A binder for this target, a KOW domain-containing protein from an Acidobacteriota bacterium, faces a mixed surface. Greasy and aromatic side chains sit beside arginines and lysines, so the binder must offer apolar bulk in some places and negative charge in others, without burying a charge that has no partner. The binder is a nanobody, a single antibody domain whose three loops (CDR1 to CDR3) do much of the gripping. All structures and binding outcomes in this document are computed predictions, not experimental measurements.

Target sequence: MDDELQEKQQRRKPQVFRLGDTVRVLYGPFGSFTGKIEGINQAKSLVKVKVAIFGRDKPLKLNFRAVEKVSDP
Starting nanobody: QVQLQESGGGLVQPGGSLRLSCAASGSSISDLAVGWYRQDPGKGRELVALILTDGDTFYAGSVKGRFTISRDNAKNTVYLEMSSLKPEDTAVYYCNAGLVLSGQLIDSFWGQGTQVTVSS

Here is the predicted structure of the unmutated complex.
């Protein structure tokens, strides 16, 4: 009974990454930067994210844990 | 664990130059993406220069052409060479390093900061 309540409260955090999704980098010298997913490697749990840094796009490979999906306004 | 030690700050006149150093220990700087940040009192830290593990560099518009970020693998150190300094460059400067292994950003570390003051 208590497990079902906890699972219901936590089921609202799945992350399914798709090409074109916007993600935020969670830490490091890239913290607070955002970018769009251009590639996904499910086997290695990596996303390729195009991040704009001072007006230049740079593709970064990041683990799924290092990013969070951002809802567009 | 990676540790960073900044040095090279000080008092300088407008138009002057300084070189900041960010010496790393606990990891090779070839595995680090390093950014120099600066902070005004009461404000958040602002990225001014970034060097990636592949050697690519990025600069904020306010410092482009005046600041140069570089690294010396033999000394395990990242530098920020600052020229044509202006009073608005006055800040505490911090380095931040992100450890990148196998395409993963697995941790990040801050140095203690070094004060740069540009005043006549």
């Amino acid at each position: 009974m208590d497990d079902e309540l906890q699972e219901k409260q936590q089921r609202r955090k799945p992350q399914v990454f798709r090409l074109g999704d916007t993600v935020r980098v969670l830490y490091g010298p890239f913290g607070s930067f955002t970018g769009k997913i251009e590639g996904i490697n499910q086997a290695k749990s990596l996303v390729k994210v195009k991040v704009a840094i001072f007006g230049r796009d740079k593709p970064l490979k990041l683990n799924f844990r290092a990013v969070e999906k951002v809802s567009d306004p | 664990q990676v540790q960073l030690q900044e040095s090279g700050g000080g008092l300088v006149q407008p138009g002057g130059s300084l070189r900041l150093s960010c010496a790393a220990s606990g990891s090779s700087i070839s595995d680090l993406a390093v950014g120099w940040y600066r902070q005004d009192p009461g404000k958040g830290r602002e990225l001014v220069a970034l060097i990636l593990t592949d050697g690519d560099t990025f600069y904020a518009g306010s410092v482009k052409g005046r600041f140069t970020i570089s690294r010396d693998n033999a000394k395990n150190t990242v530098y920020l060479e600052m020229s044509s300094l202006k009073p608005e460059d006055t800040a505490v400067y911090y380095c931040n390093a992100g450890l990148v292994l196998s395409g993963q950003l697995i941790d990040s570390f801050w140095g203690q900061g070094t004060q740069v003051t540009v005043s006549s």

Residues are numbered sequentially along each chain. In the starting model, the binder's CDR2 carries the charges: Asp54 forms a salt bridge with the target's Lys58, and Asp56 pairs with both Arg56 and Lys58. Nearby, the binder's Leu50, Leu52 and Phe58 pack against target residues including Phe30, Ile53 and Lys58. Framework residues Leu47 and Ala60 meet the target's Phe54, while the side chain of Tyr37 hydrogen-bonds to the backbone of Pro29. In CDR3, Leu105 packs on Tyr27, and the Ser108 side chain hydrogen-bonds to the backbone of Gly28.

## Step 1: positions 56 and 106

What does D56K/I106Y do to the starting design? Asp56, in CDR2, pairs with the target's Arg56 and Lys58; Ile106, in CDR3, only grazes Tyr27. The pair of substitutions ranks worse, so the starting design remains the working design. The model settles on no reliable pose, leaving the new contacts unreadable. A likely reason is charge: lysine places a positive group where two positive target residues already sit.

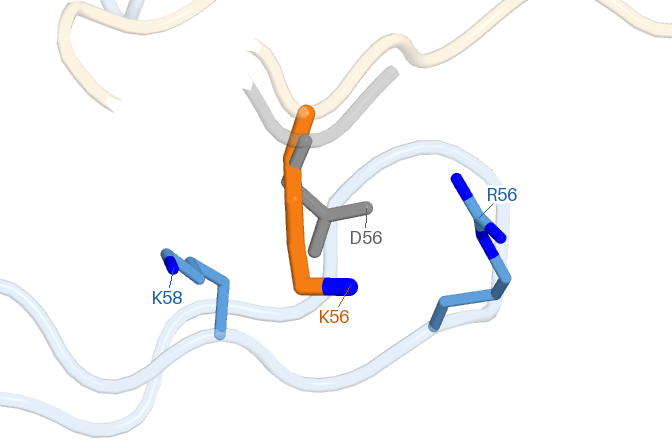
Close-up of D56K with the target's Arg56 and Lys58, the old side chain in gray, the new one in orange and the target's residues in blue. These views use one predicted model apiece and draw its polar contacts as dashes; the text goes by what most predictions agree on, which may be fewer bonds.

## Step 2: positions 57, 103 and 105

Can CDR2 and CDR3 take T57R/G103Q/L105G? Thr57 uses its backbone to hydrogen-bond to the target's Arg56, Gly103 brushes Leu46, Lys61 and Asn63, and Leu105 packs on Tyr27. The trio ranks level with the working design, which stays. Arg57 keeps the backbone bond, while Gln103 and Gly105 hold no steady contact. Ser108 loses its bond to the target's Gly28, but Phe58 now packs on Phe54 and Ile106 on Tyr27, gains that may offset the losses.

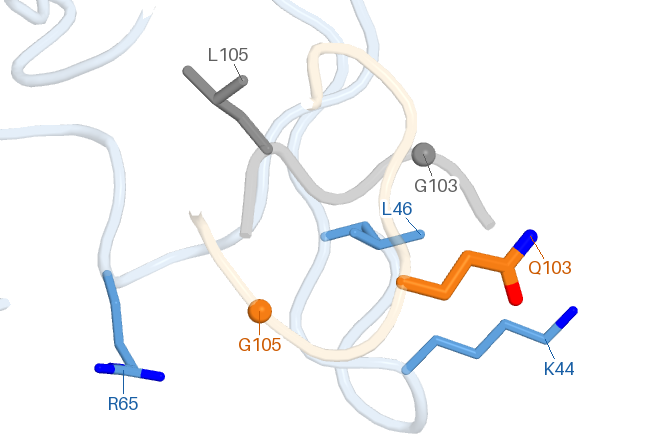
G103Q/L105G near the target's Lys44, Leu46 and Arg65, with the old binder laid onto the new pose.

## Step 3: positions 35 and 58

How does the interface respond to larger rings in G35Y/F58W? Gly35, in CDR1, lightly touches the target's Pro29, whereas Phe58, in CDR2, packs on Ile53, Arg56 and Lys58. This combination ranks far worse, and the working design is unchanged. No dependable pose emerges. Both new side chains are bulkier than the old, so crowding is a plausible cause, though the two effects cannot be separated.

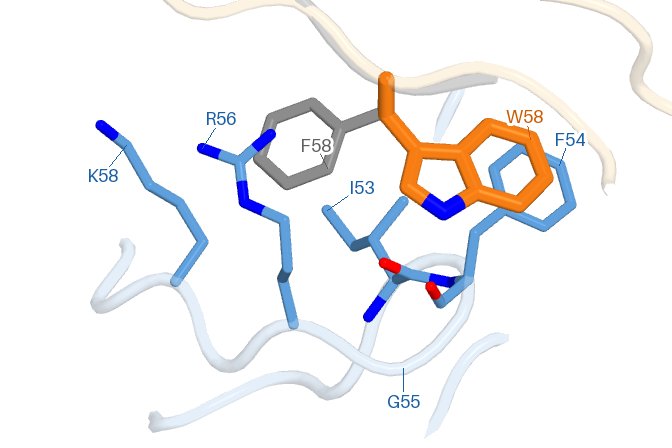
F58W near the target's Ile53, Phe54, Gly55, Arg56 and Lys58, with the variant laid onto the earlier design's pose.

## Step 4: positions 56, 58 and 106

What if D56Q/F58G/I106D alters charge and bulk together? Asp56 holds its salt bridges to the target's Arg56 and Lys58, Phe58 packs on those two and Ile53, and Ile106 grazes Tyr27. The result ranks far worse and is set aside. The model finds no trustworthy placement. Glutamine is neutral and glycine has no side chain to pack, so the site probably loses both charge pairing and apolar contact.

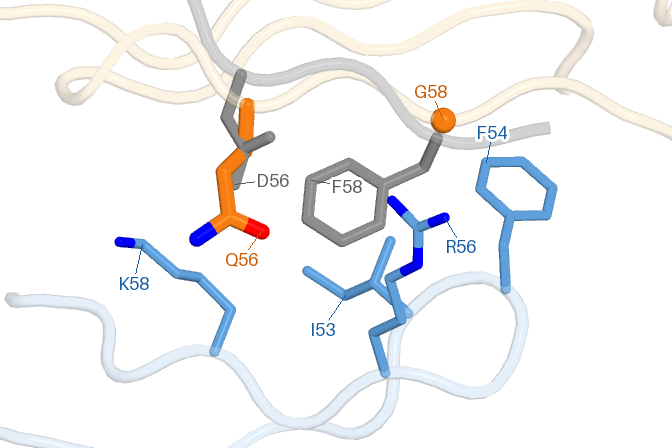
D56Q/F58G with the target's Ile53, Phe54, Arg56 and Lys58.

## Step 5: positions 35 and 59

How do the edges of the contact respond to G35N/Y59R? Gly35 barely meets the target's Pro29, and Tyr59, in CDR2, is only near Phe54. Together these substitutions are predicted to be harmful, and the working design carries on. Asn35 does pack on Pro29, and its side chain hydrogen-bonds to that residue's backbone; Phe58 also gains the target's Phe54. However, Tyr37 and Ser108 lose their hydrogen bonds and Leu50 leaves Pro29. The new contacts perhaps displace more than they add.

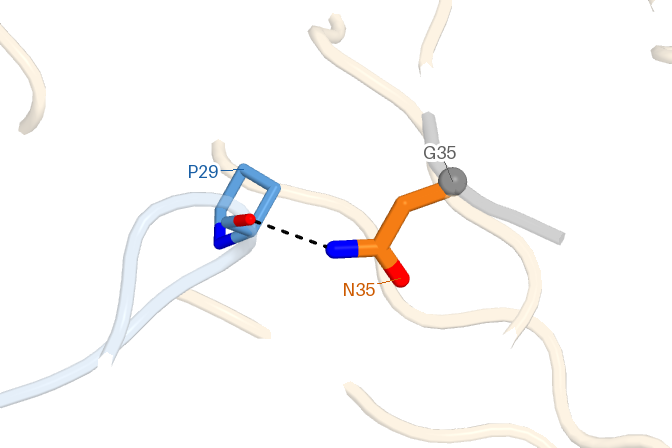
G35N beside the target's Pro29.

## Step 6: positions 50, 58 and 59

How much side chain does CDR2 need, judging by L50I/F58A/Y59R? Leu50 packs on the target's Pro29, Phe30 and Ile53; Phe58 covers Ile53, Arg56 and Lys58; Tyr59 skims Phe54. The trio ranks worse, so nothing is carried forward. Ile50 keeps Pro29 and Phe30 but not Ile53, Ala58 packs only on Phe54, and Arg59 still just skims it. Alanine's small size likely gives up useful packing, although the other substitutions may contribute.

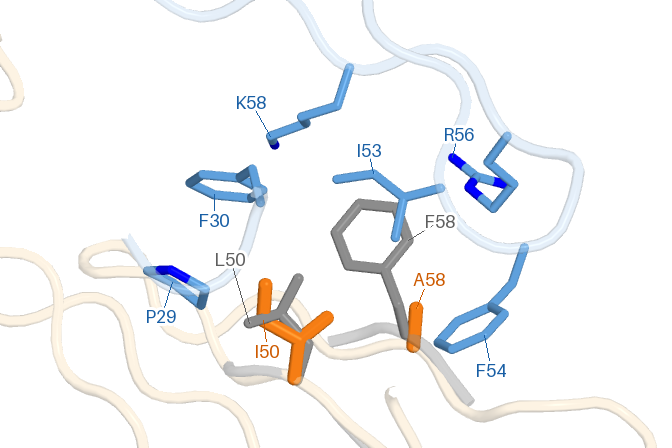
L50I/F58A with the target's Pro29, Phe30, Ile53, Phe54, Arg56 and Lys58.

## Step 7: positions 57, 59 and 106

Are new rings tolerated in T57H/Y59W/I106F? Thr57 gives a backbone hydrogen bond to the target's Arg56, while Tyr59 and Ile106 make only light contact with Phe54 and Tyr27. The set is predicted to be harmless: it ranks about even, and the working design stays. His57 keeps the backbone bond, Trp59 still hovers near Phe54, and Phe106 has no steady partner. Probably little changes because none of the three original side chains does much gripping.

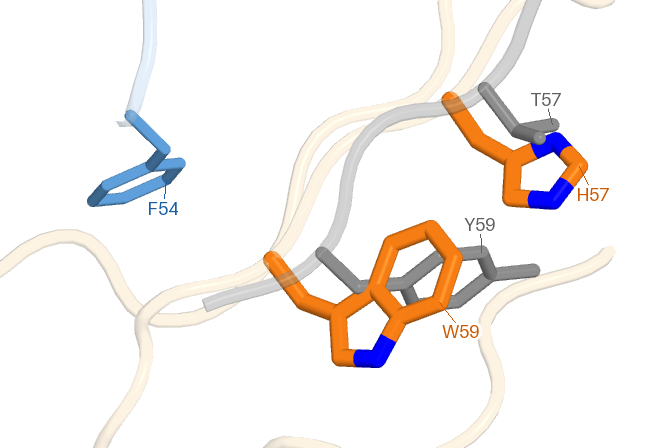
T57H/Y59W near the target's Phe54.

## Step 8: positions 54 and 56

What becomes of the acidic pair under D54E/D56W? Asp54 forms a salt bridge with the target's Lys58, and Asp56 with both Arg56 and Lys58. The double substitution ranks worse, leaving the working design in place. Its pose is too uncertain to read. Glu54 retains a negative charge, but Trp56 does not, so a missing partner for the basic residues is the simpler suspicion. Glutamate's extra length cannot be ruled out.

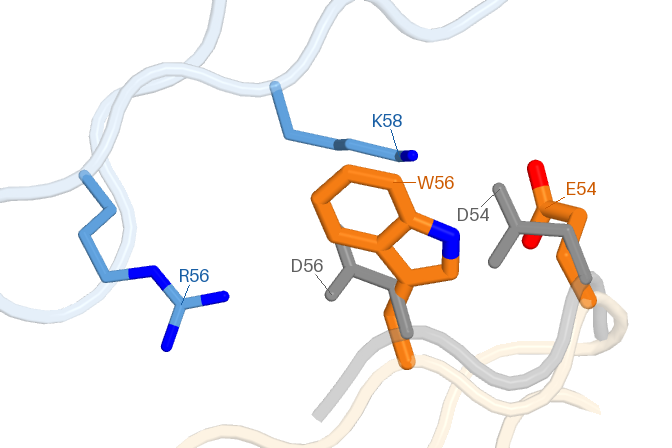
D54E/D56W with the target's Arg56 and Lys58.

## Step 9: positions 59, 105 and 107

Can Y59M/L105K/D107W remodel the rim? Leu105 packs on the target's Tyr27; Asp107, also in CDR3, grazes the same residue, and Tyr59 sits lightly by Phe54. The outcome is a draw, and the working design does not change. Met59 behaves like Tyr59, while Lys105 and Trp107 find no lasting contact. Phe58 picks up the target's Phe54 and Ile106 picks up Tyr27, apolar packing that may make up for the loss of Leu105.

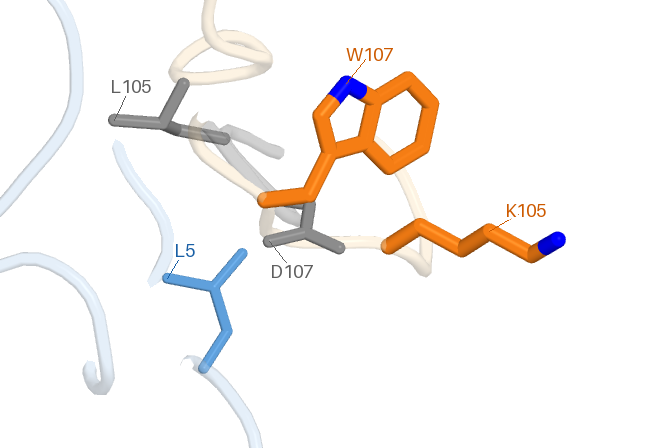
L105K/D107W near the target's Leu5, with the old binder laid onto the new pose.

## Step 10: positions 52 and 103

Does a ring in the middle of CDR2 pay off in L52F/G103T? Leu52 packs on the target's Phe30 and Lys58, and Gly103 brushes Leu46, Lys61 and Asn63. The pair ranks about the same, so the working design is kept. Phe52 holds both old contacts and adds Ile53 and Leu60; Thr103 merely touches Lys61. The contacts do not explain why the added packing brings no predicted gain.

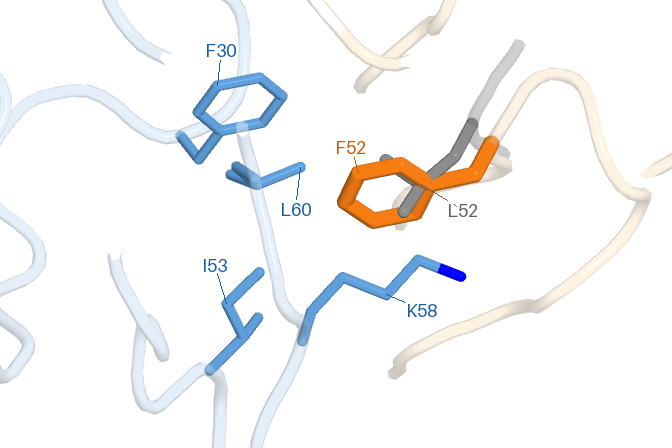
L52F with the target's Phe30, Ile53, Lys58 and Leu60.

## Step 11: positions 35 and 56

How do two larger, uncharged side chains fare in G35L/D56Y? Gly35 lies lightly against the target's Pro29, and Asp56 bridges to Arg56 and Lys58. The substitutions rank far worse, and the working design stands. Again, the model offers no firm pose. Tyrosine can be polar, but it lacks aspartate's negative charge, a probable weakness opposite two basic residues. Leu35 may share the blame.

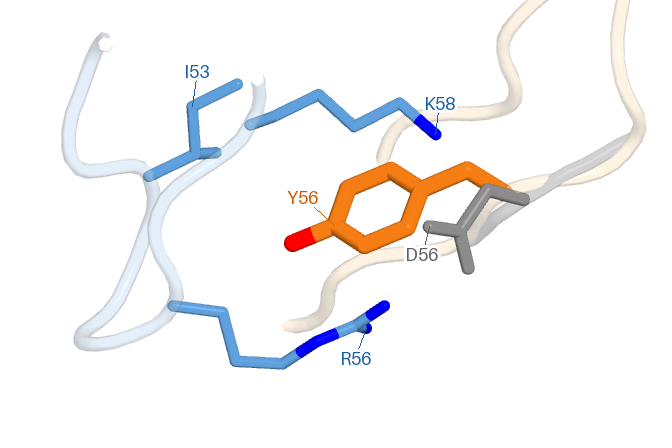
D56Y near the target's Ile53, Arg56 and Lys58, with the variant laid onto the earlier design's pose.

## Step 12: positions 56, 57 and 59

Could a run of aromatics, D56Y/T57Y/Y59W, serve this stretch of CDR2? Asp56 pairs with the target's Arg56 and Lys58, Thr57 contributes its backbone hydrogen bond to Arg56, and Tyr59 is close to Phe54. This version is predicted to be harmful and is not adopted. No pose is clear enough to interpret. The loss of negative charge at 56 is one likely cause, but the three changes arrive together.

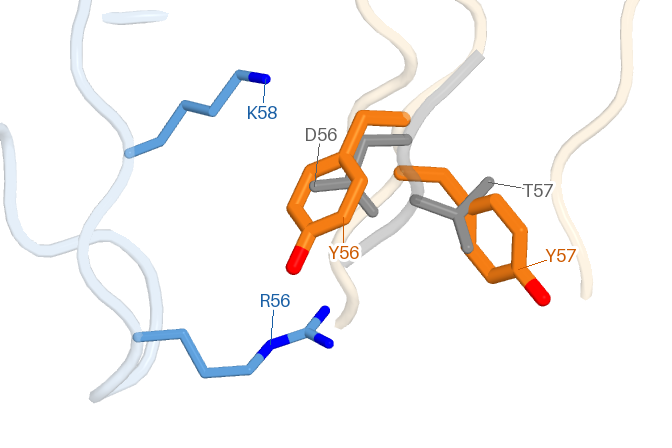
D56Y/T57Y with the target's Arg56 and Lys58.

## Step 13: positions 33, 103 and 104

What do CDR1 and CDR3 gain or lose from A33F/G103D/Q104V? Ala33 packs on the target's Phe30, while Gly103 and Gln104 both brush Leu46, Lys61 and Asn63. The trio ranks better and becomes the working design. The binder's Phe33 reaches Pro29, Phe30 and Leu60; Asp103 forms a salt bridge with Lys61; Val104 packs on Leu46, Lys61 and Leu62. Leu105 also gains a backbone-to-backbone hydrogen bond with Lys61. The likely benefit is better matching of charge and apolar surface, with no single substitution isolated.

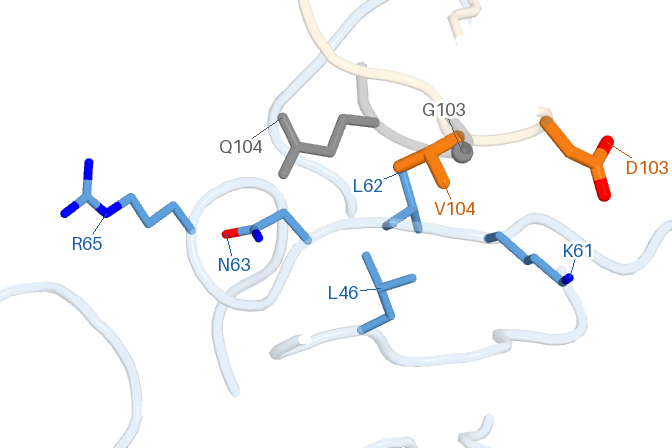
G103D/Q104V with the target's Leu46, Lys61, Leu62, Asn63 and Arg65.

## Step 14: positions 50 and 102

How does the new working design take L50V/S102R? Leu50 packs on the target's Pro29, Phe30 and Ile53; Ser102, in CDR3, has no steady contact. The pair ranks better and is carried forward. Yet Val50 keeps only Pro29 and Phe30, Arg102 finds no steady partner, and Leu105 leaves the target's Phe30. These contacts do not account for the predicted improvement.

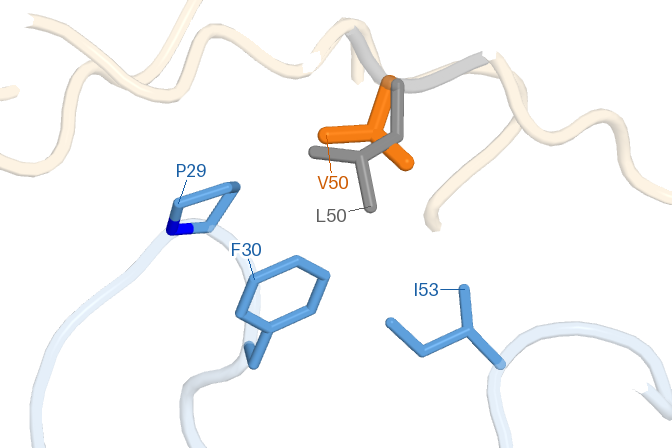
L50V with the target's Pro29, Phe30 and Ile53.

## Step 15: positions 50, 96 and 101

What follows when V50L/N96A/L101I restores leucine at 50 and alters CDR3? Val50 packs on the target's Pro29 and Phe30, Asn96 on Gly28, and Leu101 on nothing steadily. The set ranks better, giving a new working design. Leu50 now packs on the target's Phe33 and Ile53, and Ala96 on Pro29; Ile101 stays idle. Leu105 regains Phe30, and Ile106 gains a backbone hydrogen bond to Tyr27, though Ser108 loses its bond to Gly28. Apolar alanine probably suits Pro29 better than polar asparagine does.

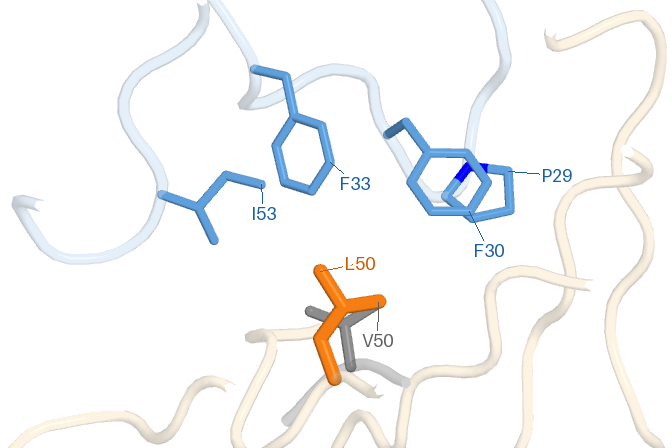
V50L with the target's Pro29, Phe30, Phe33 and Ile53.

## Step 16: positions 33, 50 and 106

Can bulk be redistributed by F33V/L50W/I106Y? The binder's Phe33 packs on the target's Phe30 and Leu60, Leu50 on the target's Phe33 and Ile53, and Ile106 gives its backbone bond to Tyr27. The trio ranks far worse, so the working design holds. No convincing pose is found. Valine is smaller than phenylalanine and tryptophan larger than leucine, so a poorer fit is plausible at either position.

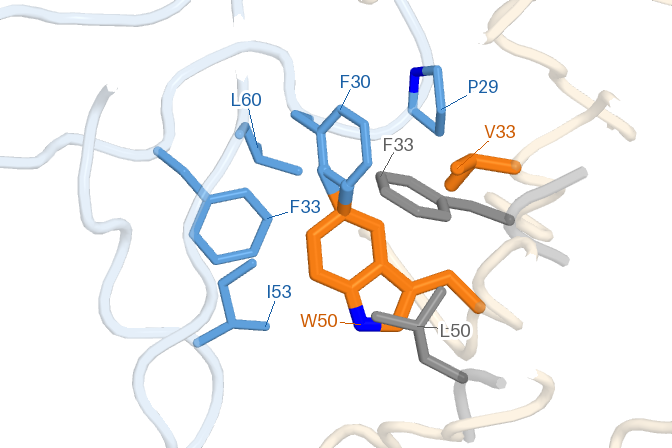
F33V/L50W with the target's Pro29, Phe30, Phe33, Ile53 and Leu60.

## Step 17: positions 98 and 105

What does G98V/L105Y change within CDR3? Gly98 grazes the target's Phe30, while Leu105 packs on Tyr27, Phe30 and Leu62 and shares a backbone-to-backbone hydrogen bond with Lys61. The pair ranks worse and is dropped. Val98 does pack on Tyr27 and Phe30, but Tyr105 keeps only Tyr27. Val104 loses the target's Leu46 and Lys61, and Ile106 its bond to Tyr27. The larger, more polar tyrosine may fit less well than leucine, though Val98 could also disturb the loop.

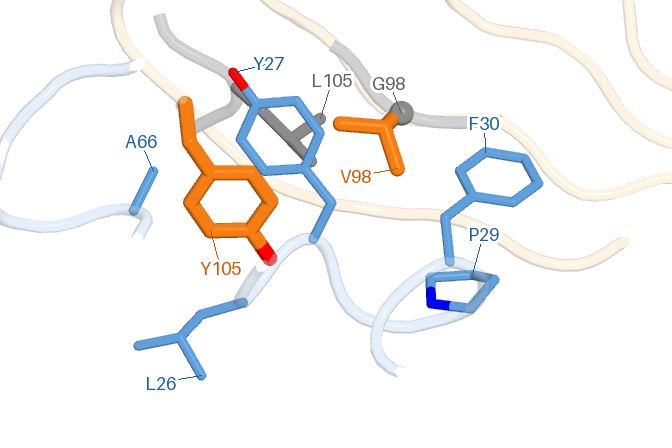
G98V/L105Y near the target's Leu26, Tyr27, Pro29, Phe30 and Ala66, with the old binder laid onto the new pose.

## Step 18: positions 54, 103 and 108

Are the acids replaceable by amides, as D54Q/D103Q/S108I proposes? Asp54 has its salt bridge with the target's Lys58, Asp103 now only touches Lys61, and Ser108 packs on Tyr27, Pro29 and Phe30. The combination ranks far worse, and the working design survives intact. The pose is unreliable. Glutamine carries no charge, so weaker attraction to the lysines is a reasonable inference; the share due to Ile108 is unknown.

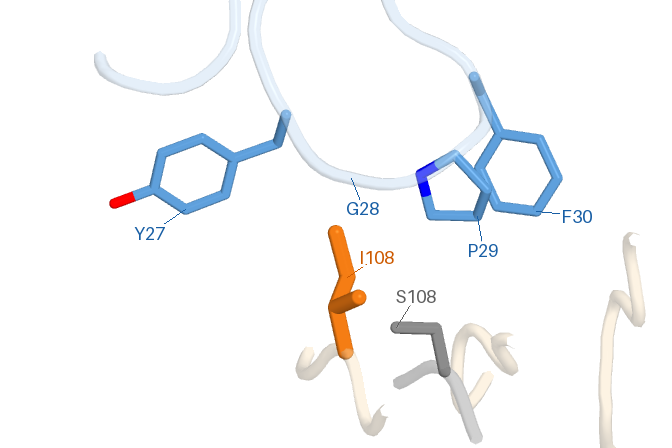
S108I with the target's Tyr27, Gly28, Pro29 and Phe30.

## Step 19: positions 52, 56 and 96

Does L52N/D56G/A96V offer another way to hold the site? Leu52 packs on the target's Lys58, Asp56 pairs with Arg56 and Lys58, and Ala96 packs on Pro29. The trio ranks far worse and is rejected. The pose shifts: the Asn52 side chain hydrogen-bonds to the backbone of the target's Phe54, Gly56 touches nothing steadily, and Val96 packs on Pro29 and Phe30. Asp54 loses its salt bridge with Lys58. Removing the charge at 56 probably weakens the hold on the basic patch.

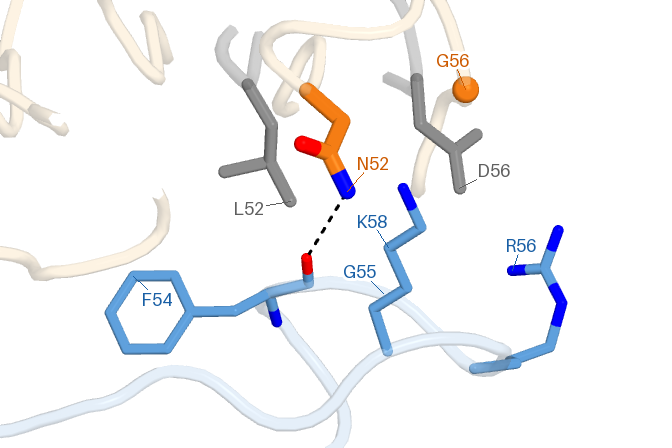
L52N/D56G with the target's Phe54, Gly55, Arg56 and Lys58.

## What this target wants from a binder

The overall best is the working design from step 15, which ranks far better than the start. It differs by A33F/N96A/L101I/S102R/G103D/Q104V; position 50 is back to leucine.

Final design: QVQLQESGGGLVQPGGSLRLSCAASGSSISDLFVGWYRQDPGKGRELVALILTDGDTFYAGSVKGRFTISRDNAKNTVYLEMSSLKPEDTAVYYCAAGLVIRDVLIDSFWGQGTQVTVSS

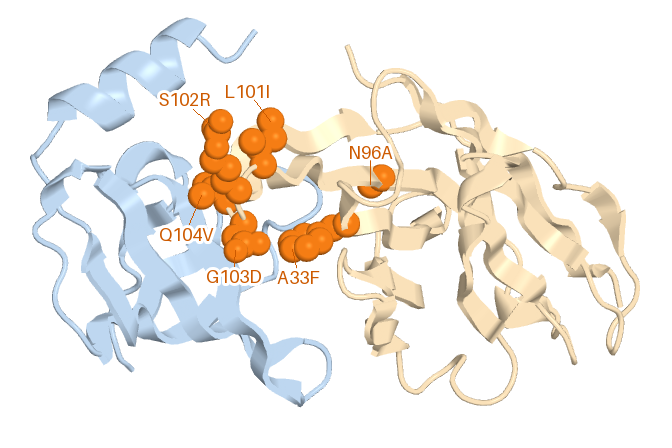
The whole final complex, target in pale blue and binder in pale orange, with the side chains that differ from the start shown as orange spheres.

The predictions favor keeping negative charge in CDR2 opposite the target's Arg56 and Lys58. Every replacement of Asp56 (Lys, Gln, Trp, Tyr or Gly) ranks worse or far worse, always in company. Asp54 looks valuable too, but its two replacements also come with other changes. Near the target's Lys61, aspartate at 103 belongs to a favorable trio, while glycine, glutamine and threonine rank alike in the early background.

Apolar bulk belongs around that charge. Phe58 is best kept: Trp, Gly and Ala all appear in losing combinations. Phenylalanine at 33, alanine at 96 and valine at 104 each arrive in a winning group, and in the final design they face the target's Phe30 and Leu60, Pro29, and Leu46 and Lys61 respectively. At 50, leucine and valine both feature in gains, whereas tryptophan appears in a severe loss. At 52, leucine or phenylalanine seems acceptable; asparagine comes with a large loss. Leucine at 105 has more contacts in the final design than at the start, so early tolerance of glycine or lysine there may not carry over.

Position 57 works through its backbone, and arginine or histidine appears harmless there. Position 59 accepts methionine, and tryptophan in one of two sets, but both sets with arginine rank worse. Gly35 is best left alone, since Tyr, Asn and Leu all occur in losing sets. Above all, avoid giving up the acids that face the basic patch, and avoid assuming that more contacts mean a better predicted binder: step 10 adds packing without a gain, and step 14 gains while losing some.